The starting design was a 69-residue, largely helical minibinder that could not be placed with any confidence on its target, a YdhG-like domain-containing protein from Bacillales.

Target sequence: MHPVKDPQVDEFIERLENPVQDIVSELRTLVFEAYPEMDEGFKWDKPSYAKEGLVCYMQTAKGHVNFGFYRGAELRDESNLLEGDGKKMRHVRLNRTDEIKSDELKLLIWDAVELNRK

Starting binder sequence: MFVDDVMAFARREARRRSPREVMLAALRFIMRRAREASGEDAISAREVSRAMERAYRFVRRMRERRRRQ

In silico complex, binder last:
């Protein structure tokens, strides 16, 4: 059975306040829509996603969510969504659910999975 | 087979759309069909993933050809 949801992520989401809870919930749905066989886990105190390597994560803050890509510096990012100045990681900062560019993020997720296969 | 339906769709879209547009259309097509299917007609997660991989590789080839233009 795929997708397989991690109970630690369920518990994490239950404790969140809105708008962060709604953002994380919608992002979680989006990840599995993009890749139903994605491996979900809870790492470094956040939801983390892998397929043949690390793919993406959801870093929560008081009023926003950073939807991050572990290998974000290697992604083409044709829609220019990614920000951050780390060596490898990049993210999209989300303050509201209507900022979630679902189709563009799904393409980034697939690009990130493809990076792990090269 | 479901993958064949997806690839036929993607090839038709490619006649008039950019690689990005084709990939988005294929994703939407796959998810719509998977959502609508049930019972004996259900599309497994493995079939969905395979169809997405095939669509992505097709679009990647389109992107490679368009770099020369």
């Amino acid at each position: 059975m795929h997708p397989v949801k991690d109970p630690q992520v369920d518990e994490f989401i239950e404790r969140l306040e809105n708008p962060v809870q709604d953002i994380v919930s919608e992002l979680r749905t989006l990840v599995f829509e993009a890749y139903p066989e994605m491996d979900e886990g809870f790492k470094w105190d956040k939801p983390s996603y892998a397929k043949e390597g690390l793919v993406c994560y959801m870093q929560t803050a008081k009023g926003h969510v950073n939807f991050g890509f572990y290998r974000g510096a290697e992604l083409r990012d044709e829609s220019n969504l990614l920000e951050g100045d780390g060596k490898k990681m990049r993210h999209v900062r989300l303050n509201r659910t209507d900022e979630i560019k679902s189709d563009e993020l799904k393409l980034l997720i697939w690009d990130a999975v493809e990076l792990n296969r090269k | 087979m479901f993958v064949d339906d997806v690839m036929a769709f993607a090839r038709r879209e490619a006649r008039r759309r950019s690689p990005r547009e084709v990939m988005l259309a294929a994703l939407r097509f796959i998810m719509r069909r998977a959502r609508e299917a049930s019972g004996e007609d259900a599309i497994s997660a493995r079939e969905v993933s395979r169809a997405m991989e095939r669509a992505y590789r097709f679009v990647r080839r389109m992107r490679e050809r368009r770099r020369r233009q």

However plausible they look, the structures and binding effects described here were all computed, not measured. Each round edited the incumbent, meaning the best binder so far, and edits were carried forward only if they ranked higher.

Round 1 put leucine in place of Met31, on the binder's second helix, and was predicted to be neutral. Neither version had a reliable placement, so there were no contacts to compare.

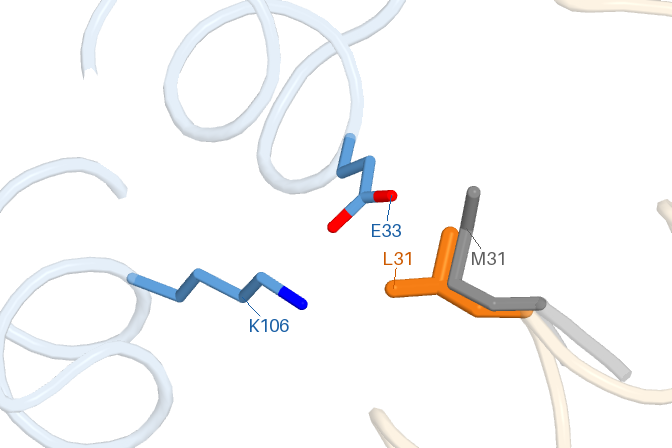
Leucine in place of Met31, with the old side chain in gray, the new one in orange, and target residues Glu33 and Lys106 in blue. Throughout, dashed lines are the polar contacts of just the one model drawn; some don't hold up in repeat predictions, and the text doesn't count them.

In round 2, glutamate in place of Val48, on the third helix, ranked about the same. Trading a small hydrophobic group for a negative charge left the docking uncertain.

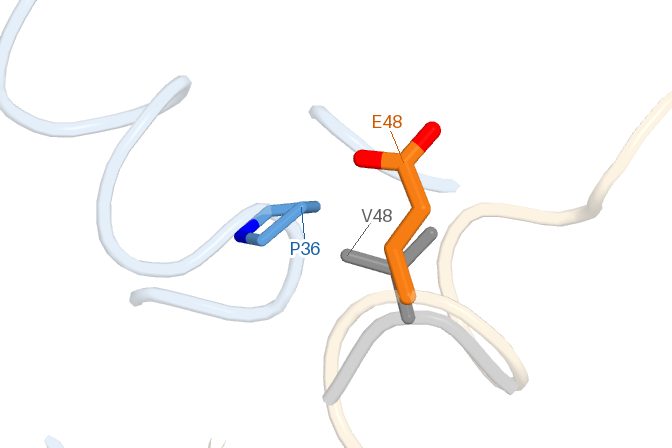
Glutamate in place of Val48, with target Pro36.

Round 3 combined glutamine in place of Met31 with leucine in place of Ser49, and predicted binding hardly changed. The second helix became more polar and the third more hydrophobic, but no clear binding mode emerged.

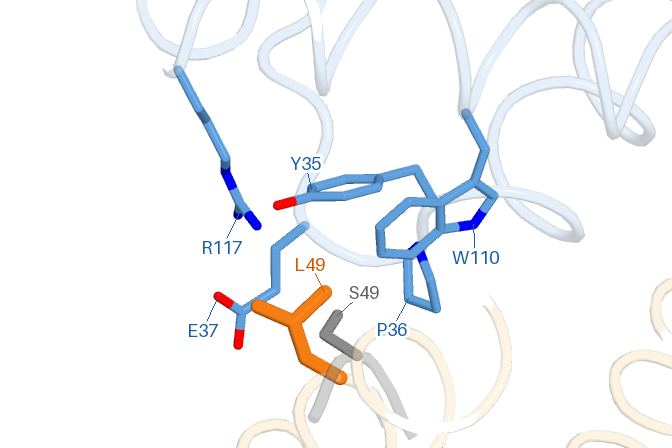
Leucine in place of Ser49, with target Tyr35, Pro36, Glu37, Trp110 and Arg117.

Leucine in place of Met52, on the third helix, was predicted to be neutral in round 4. The position stayed hydrophobic and the binder's placement stayed unresolved.

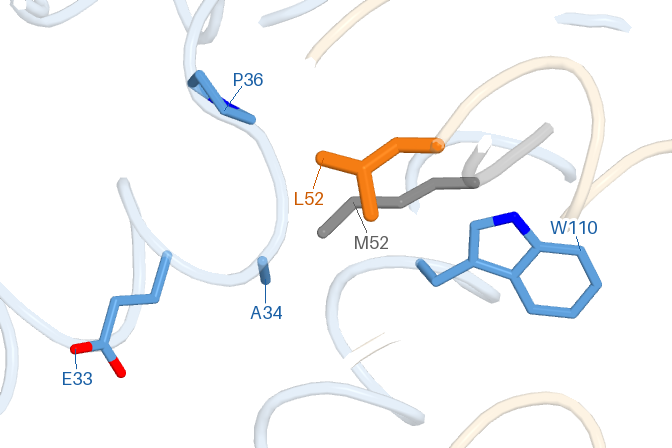
Leucine in place of Met52, with target Glu33, Ala34, Pro36 and Trp110.

Round 5 tried lysine in place of Ser49, which ranked lower. It added a long, positive side chain to an arginine-rich binder, but without a dependable complex the loss could not be traced to any contact.

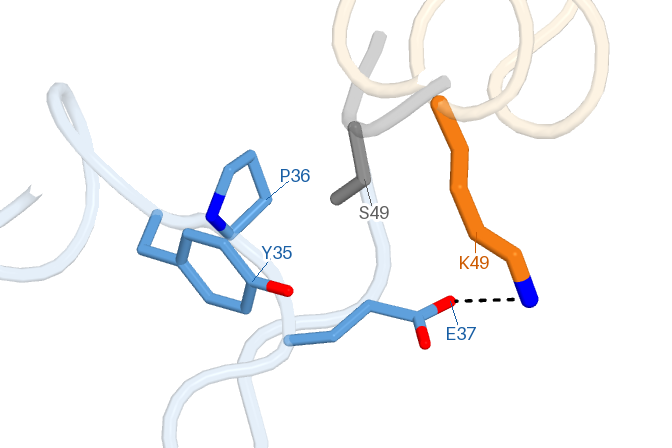
Lysine in place of Ser49, with target Tyr35, Pro36 and Glu37.

Alanine in place of Arg57 left the ranking about level in round 6. Removing this charge from the third helix did not settle the docking, and the starting design remained the incumbent.

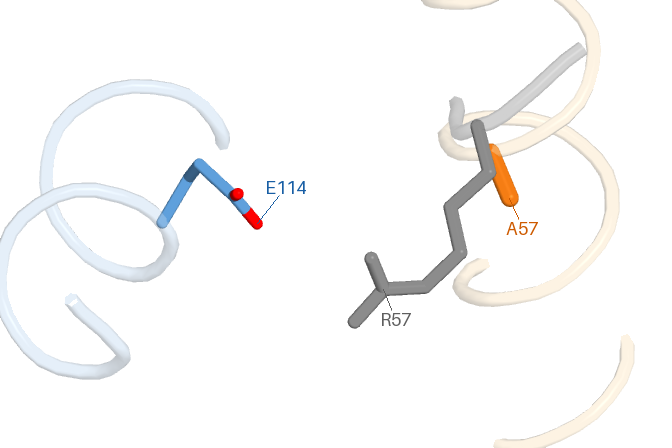
Alanine in place of Arg57, with target Glu114.

Round 7 put methionine in place of Val59, also on the third helix, and the design was predicted to bind better. The complex could now be modelled with confidence, yet Met59 made no consistent contact with the target. The benefit may have been indirect, perhaps through the binder's own packing. This became the incumbent.

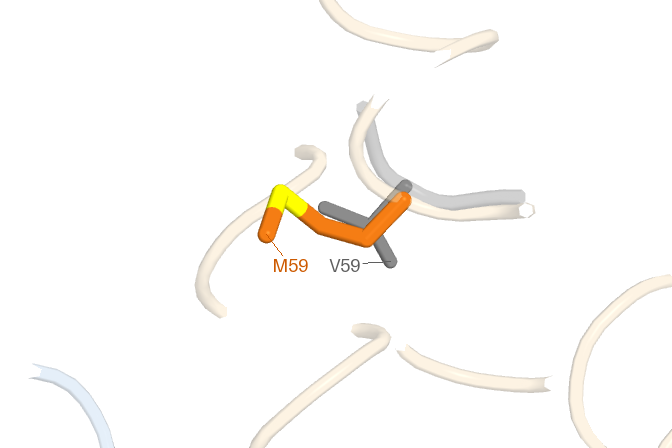
Methionine in place of Val59, with no target residue near enough to be shown.

Round 8 paired proline in place of Glu53 with phenylalanine in place of Arg67, and ranked far lower. Glu53 had rested against target Trp110 and formed a salt bridge with target Arg117, while Arg67 had sat near the like charge of target Arg76. After the edits, the binder no longer docked reliably. Proline lacks the backbone NH that a helix needs, so disruption of the third helix is a likely cause, though the edits were not tested separately.

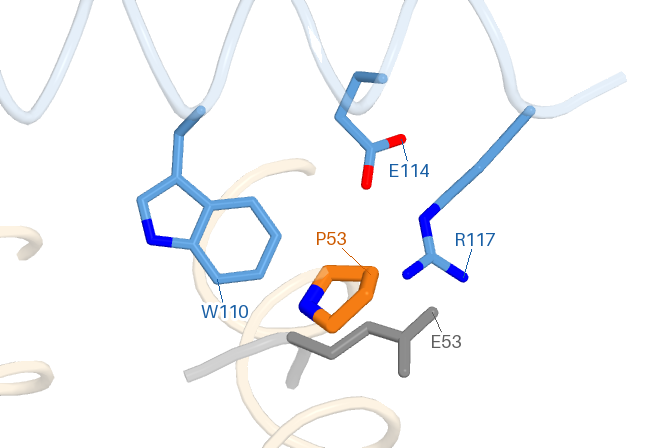
Proline in place of Glu53, with target Trp110, Glu114 and Arg117.

In round 9, leucine in place of Val48 was predicted to be neutral. Valine had touched target Met1, whereas leucine touched target Pro36, apparently an even trade of nonpolar contacts.

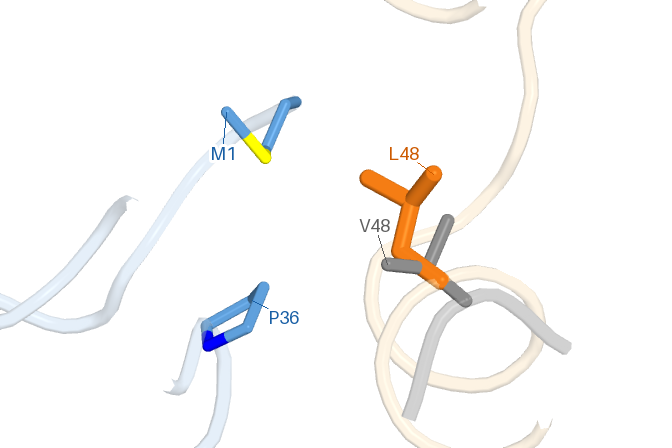
Leucine in place of Val48, with target Met1 and Pro36.

Round 10 put glutamine in place of Leu27, on the second helix, and was predicted to strengthen binding greatly. Leucine had only grazed target Lys106, Leu107 and Trp110. Glutamine lay against target Lys106 and Trp110 and hydrogen-bonded to the lysine, suggesting that an amide suited this partly polar spot.

The wider interface shifted too. Binder Leu24, Ala45 and Arg46 gained contacts with target Trp110, Pro36 and Glu37, respectively, while binder Met23, Met52 and Arg60 lost their packing or salt bridge with target Leu107, Trp110 and Glu114. The gain may therefore have reflected reseating as much as one bond. Gln27 joined Met59 in the incumbent.

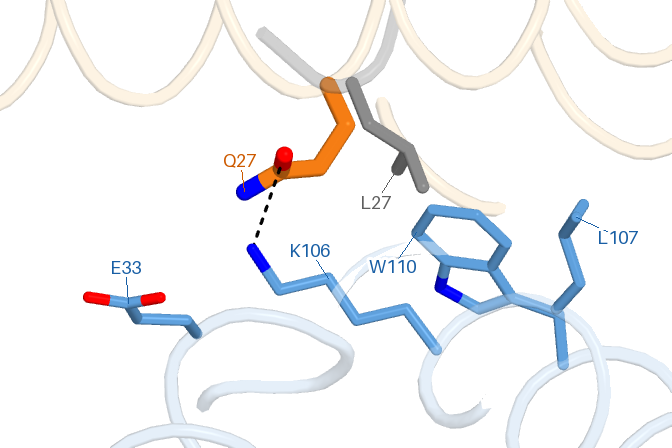
Glutamine in place of Leu27, with target Glu33, Lys106, Leu107 and Trp110.

With alanine in place of Ser49, round 11 was predicted to bind much worse. Serine had nestled against target Tyr35 and Glu37 and hydrogen-bonded to the latter's backbone. Alanine kept only the packing with target Glu37. Binder Ala45 and Arg46 also lost their hold on that loop, although binder Arg60 regained its salt bridge. Since alanine is serine without the hydroxyl, that group probably anchored this part of the helix.

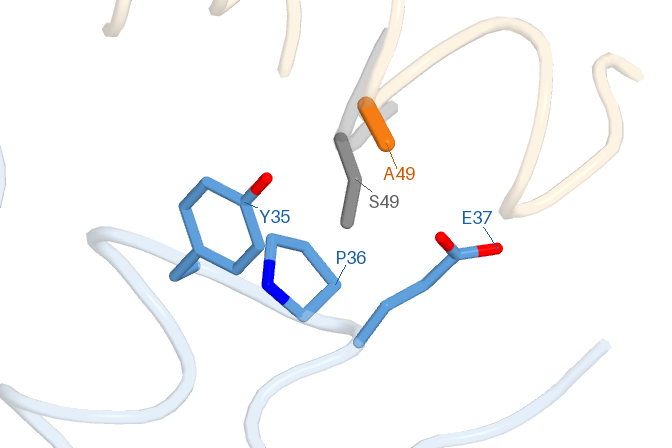
Alanine in place of Ser49, with target Tyr35, Pro36 and Glu37.

Round 12 tried isoleucine in place of Leu24, on the second helix, and ranked lower. Leucine had reached target Asp103, Leu107 and Trp110, but isoleucine missed the tryptophan. Binder Gln27 lost its hydrogen bond and Ala45 its packing, and new contacts from binder Arg20, Met23 and Met52 did not make up the difference. The two side chains are isomers, so shape seemed to matter beyond hydrophobicity.

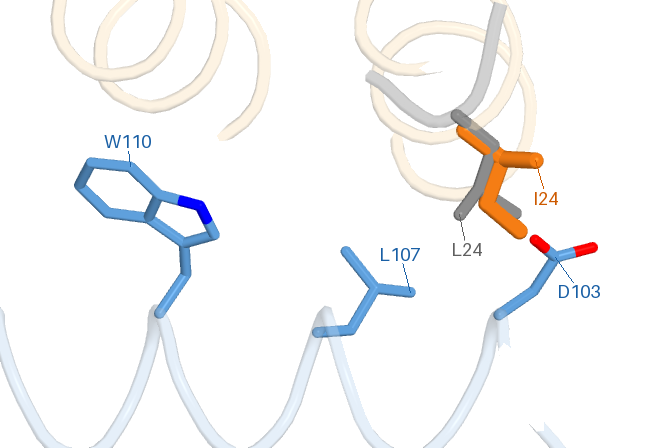
Isoleucine in place of Leu24, with target Asp103, Leu107 and Trp110.

Valine in place of Glu53 made little difference to predicted binding in round 13. Valine still leaned on target Tyr35 but gave up glutamate's hydrogen bond to it, along with the salt bridge to target Arg117. Those polar links apparently added little overall, which also suggests that lost charge was not the main trouble with proline here. Glu53 stayed.

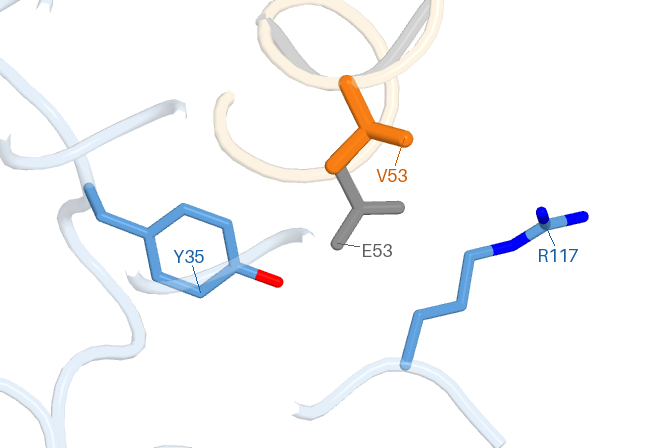
Valine in place of Glu53, with target Tyr35 and Arg117.

In round 14, phenylalanine in place of Met31 was predicted to be strongly deleterious. The ring kept methionine's contacts with target Met1 and Glu33 and added target Pro36, so the contacts alone did not explain the drop. A rigid, bulky ring may have fitted poorly where a flexible chain could adapt.

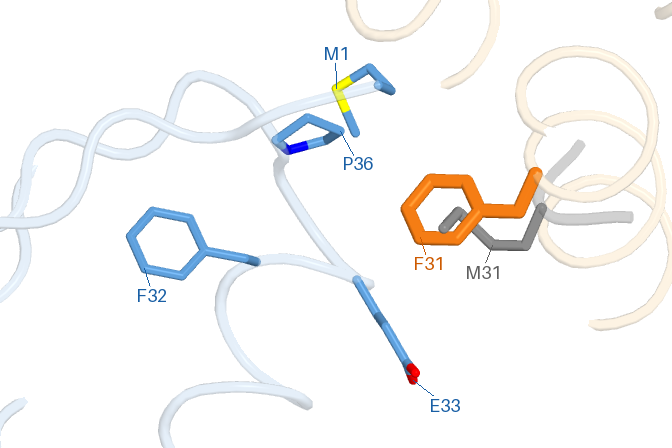
Phenylalanine in place of Met31, with target Met1, Phe32, Glu33 and Pro36.

Round 15 put valine in place of Arg46, early in the third helix, and was predicted to weaken binding. Both residues touched target Glu37, but valine offered that acid no polar partner and is a poorer helix former, either of which might have mattered. Binder Ala45 also slipped off target Pro36, and binder Arg60 came near the like charge of target Lys118.

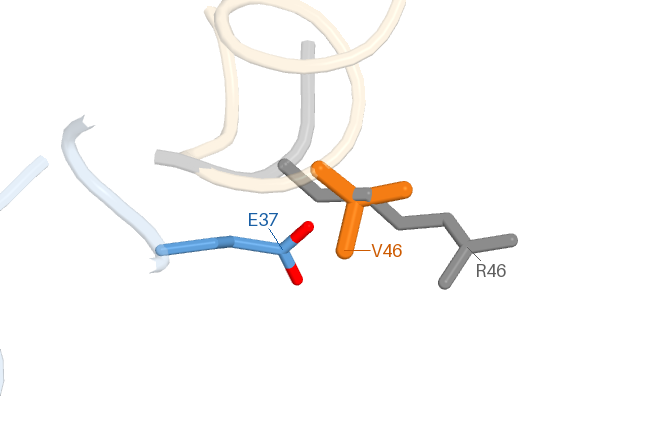
Valine in place of Arg46, with target Glu37.

Round 16 combined proline in place of Ser18 with glutamine in place of Met52, and ranked far higher. Methionine had only brushed target Glu33, Ala34 and Trp110, whereas glutamine hydrogen-bonded to the backbone of the first two, something the leucine tried earlier could not do. Binder position 18, in a loop, had no lasting target contact in either form, though proline may have stiffened the approach to the second helix. The gain came even though binder Gln27 let go of target Lys106. Neither edit could be credited alone, and both were carried forward.

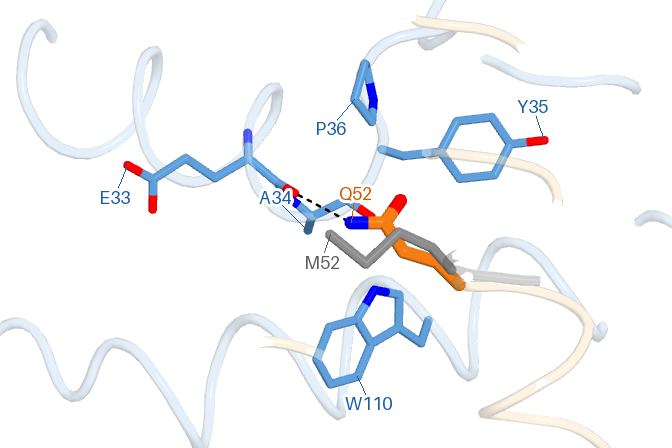
Glutamine in place of Met52, with target Glu33, Ala34, Tyr35, Pro36 and Trp110.

Phenylalanine in place of Met23, together with glycine in place of Ser49, was predicted to bind far worse in round 17. On the second helix, Phe23 kept methionine's contact with target Trp110 and added target Leu107, but Gly49 lost all of serine's contacts. Binder Leu24 parted from target Leu107 and Trp110, which binder Met59 and Gln52 now touched, and binder Gln27 lost a hydrogen bond to the backbone of target Glu33. The alanine result made the missing hydroxyl a reasonable suspect, although the ring may also have displaced its neighbours.

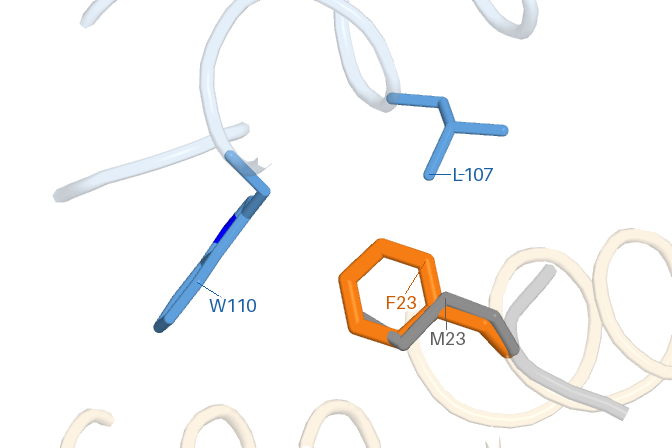
Phenylalanine in place of Met23, with target Leu107 and Trp110.

Round 18 tried tyrosine in place of Leu24, which ranked lower. Tyrosine kept target Asp103 and Leu107 but exchanged target Trp110 for Glu104. Binder Arg20 moved from target Glu104 and Leu107 to target Glu78 and Ser79, binder Arg28 gained a salt bridge with target Asp103, and binder Ala45 left target Pro36. As with isoleucine, losing the tryptophan contact plausibly contributed.

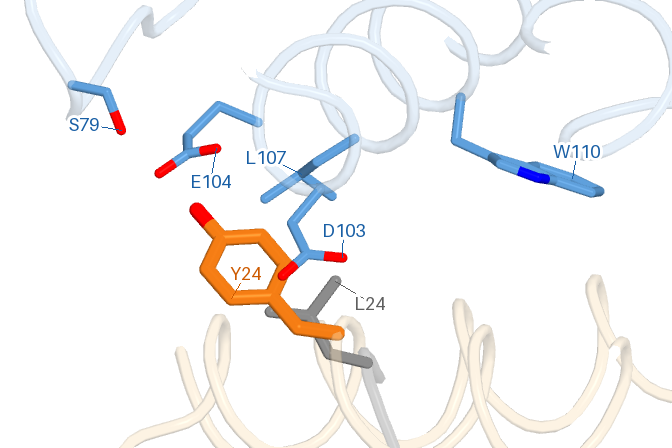
Tyrosine in place of Leu24, with target Ser79, Asp103, Glu104, Leu107 and Trp110.

Round 19 paired histidine in place of Arg46 with alanine in place of Arg67, and was predicted to be beneficial. Histidine kept arginine's packing against target Glu37 and added a hydrogen bond to it, which valine could not offer. Position 67, near the binder's C-terminus, had no persistent target contact before or after. Binder Arg20 also gained a salt bridge with target Glu78, and binder Arg60 settled against target Glu114. Histidine offered the more direct explanation, but its effect was not isolated. Both edits were kept.

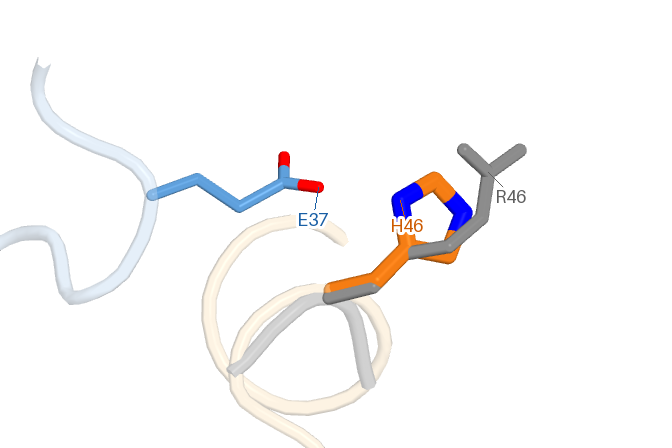
Histidine in place of Arg46, with target Glu37.

That design was the best overall, carrying Pro18, Gln27, His46, Gln52, Met59 and Ala67. It ranked far higher than the start and had a confidently predicted interface.

Final binder sequence: MFVDDVMAFARREARRRPPREVMLAAQRFIMRRAREASGEDAISAHEVSRAQERAYRFMRRMRERRARQ

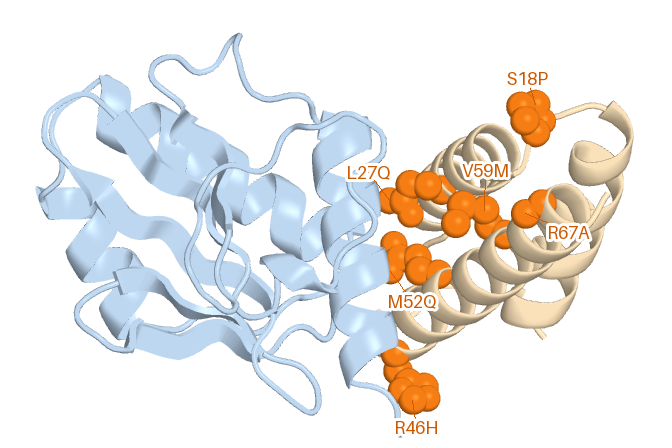
The final complex, with the target in pale blue, the binder in pale orange, and side chains that differ from the start as orange spheres.

For this target, the predictions favored two binder helices combining hydrophobic packing with hydrogen bonds to exposed backbone. Binder Met23 and Leu24 covered target Leu107 and Trp110, with leucine preferred over both alternatives at 24. Along target residues 33 to 37, the favored binder side chains were polar: glutamine at 27 and 52 and serine at 49 to bond with the backbone, and histidine at 46 to engage target Glu37. The evidence for Gln52 and His46 came from paired edits, and Pro18, Met59 and Ala67 were retained without steady target contacts.

Around that core, binder Met31, Ala45 and Val48 supplied nonpolar contacts with target Met1 or Pro36. Binder Tyr56 lay against target Trp110 and hydrogen-bonded to target Asp111, while binder Arg20, Arg50, Arg57, Arg60 and Arg63 paired with target glutamates, though none of these six positions was varied once the binder had docked.

The predictions argued against removing the hydroxyl at binder position 49, placing phenylalanine at 31 or valine at 46, and probably against proline within the third helix. Leucine at 48 and valine at 53 were tolerated. Extra hydrophobic bulk at the interface was not rewarded, and both of the largest predicted gains involved replacing a loosely touching hydrophobic residue with a glutamine that found a hydrogen-bond partner.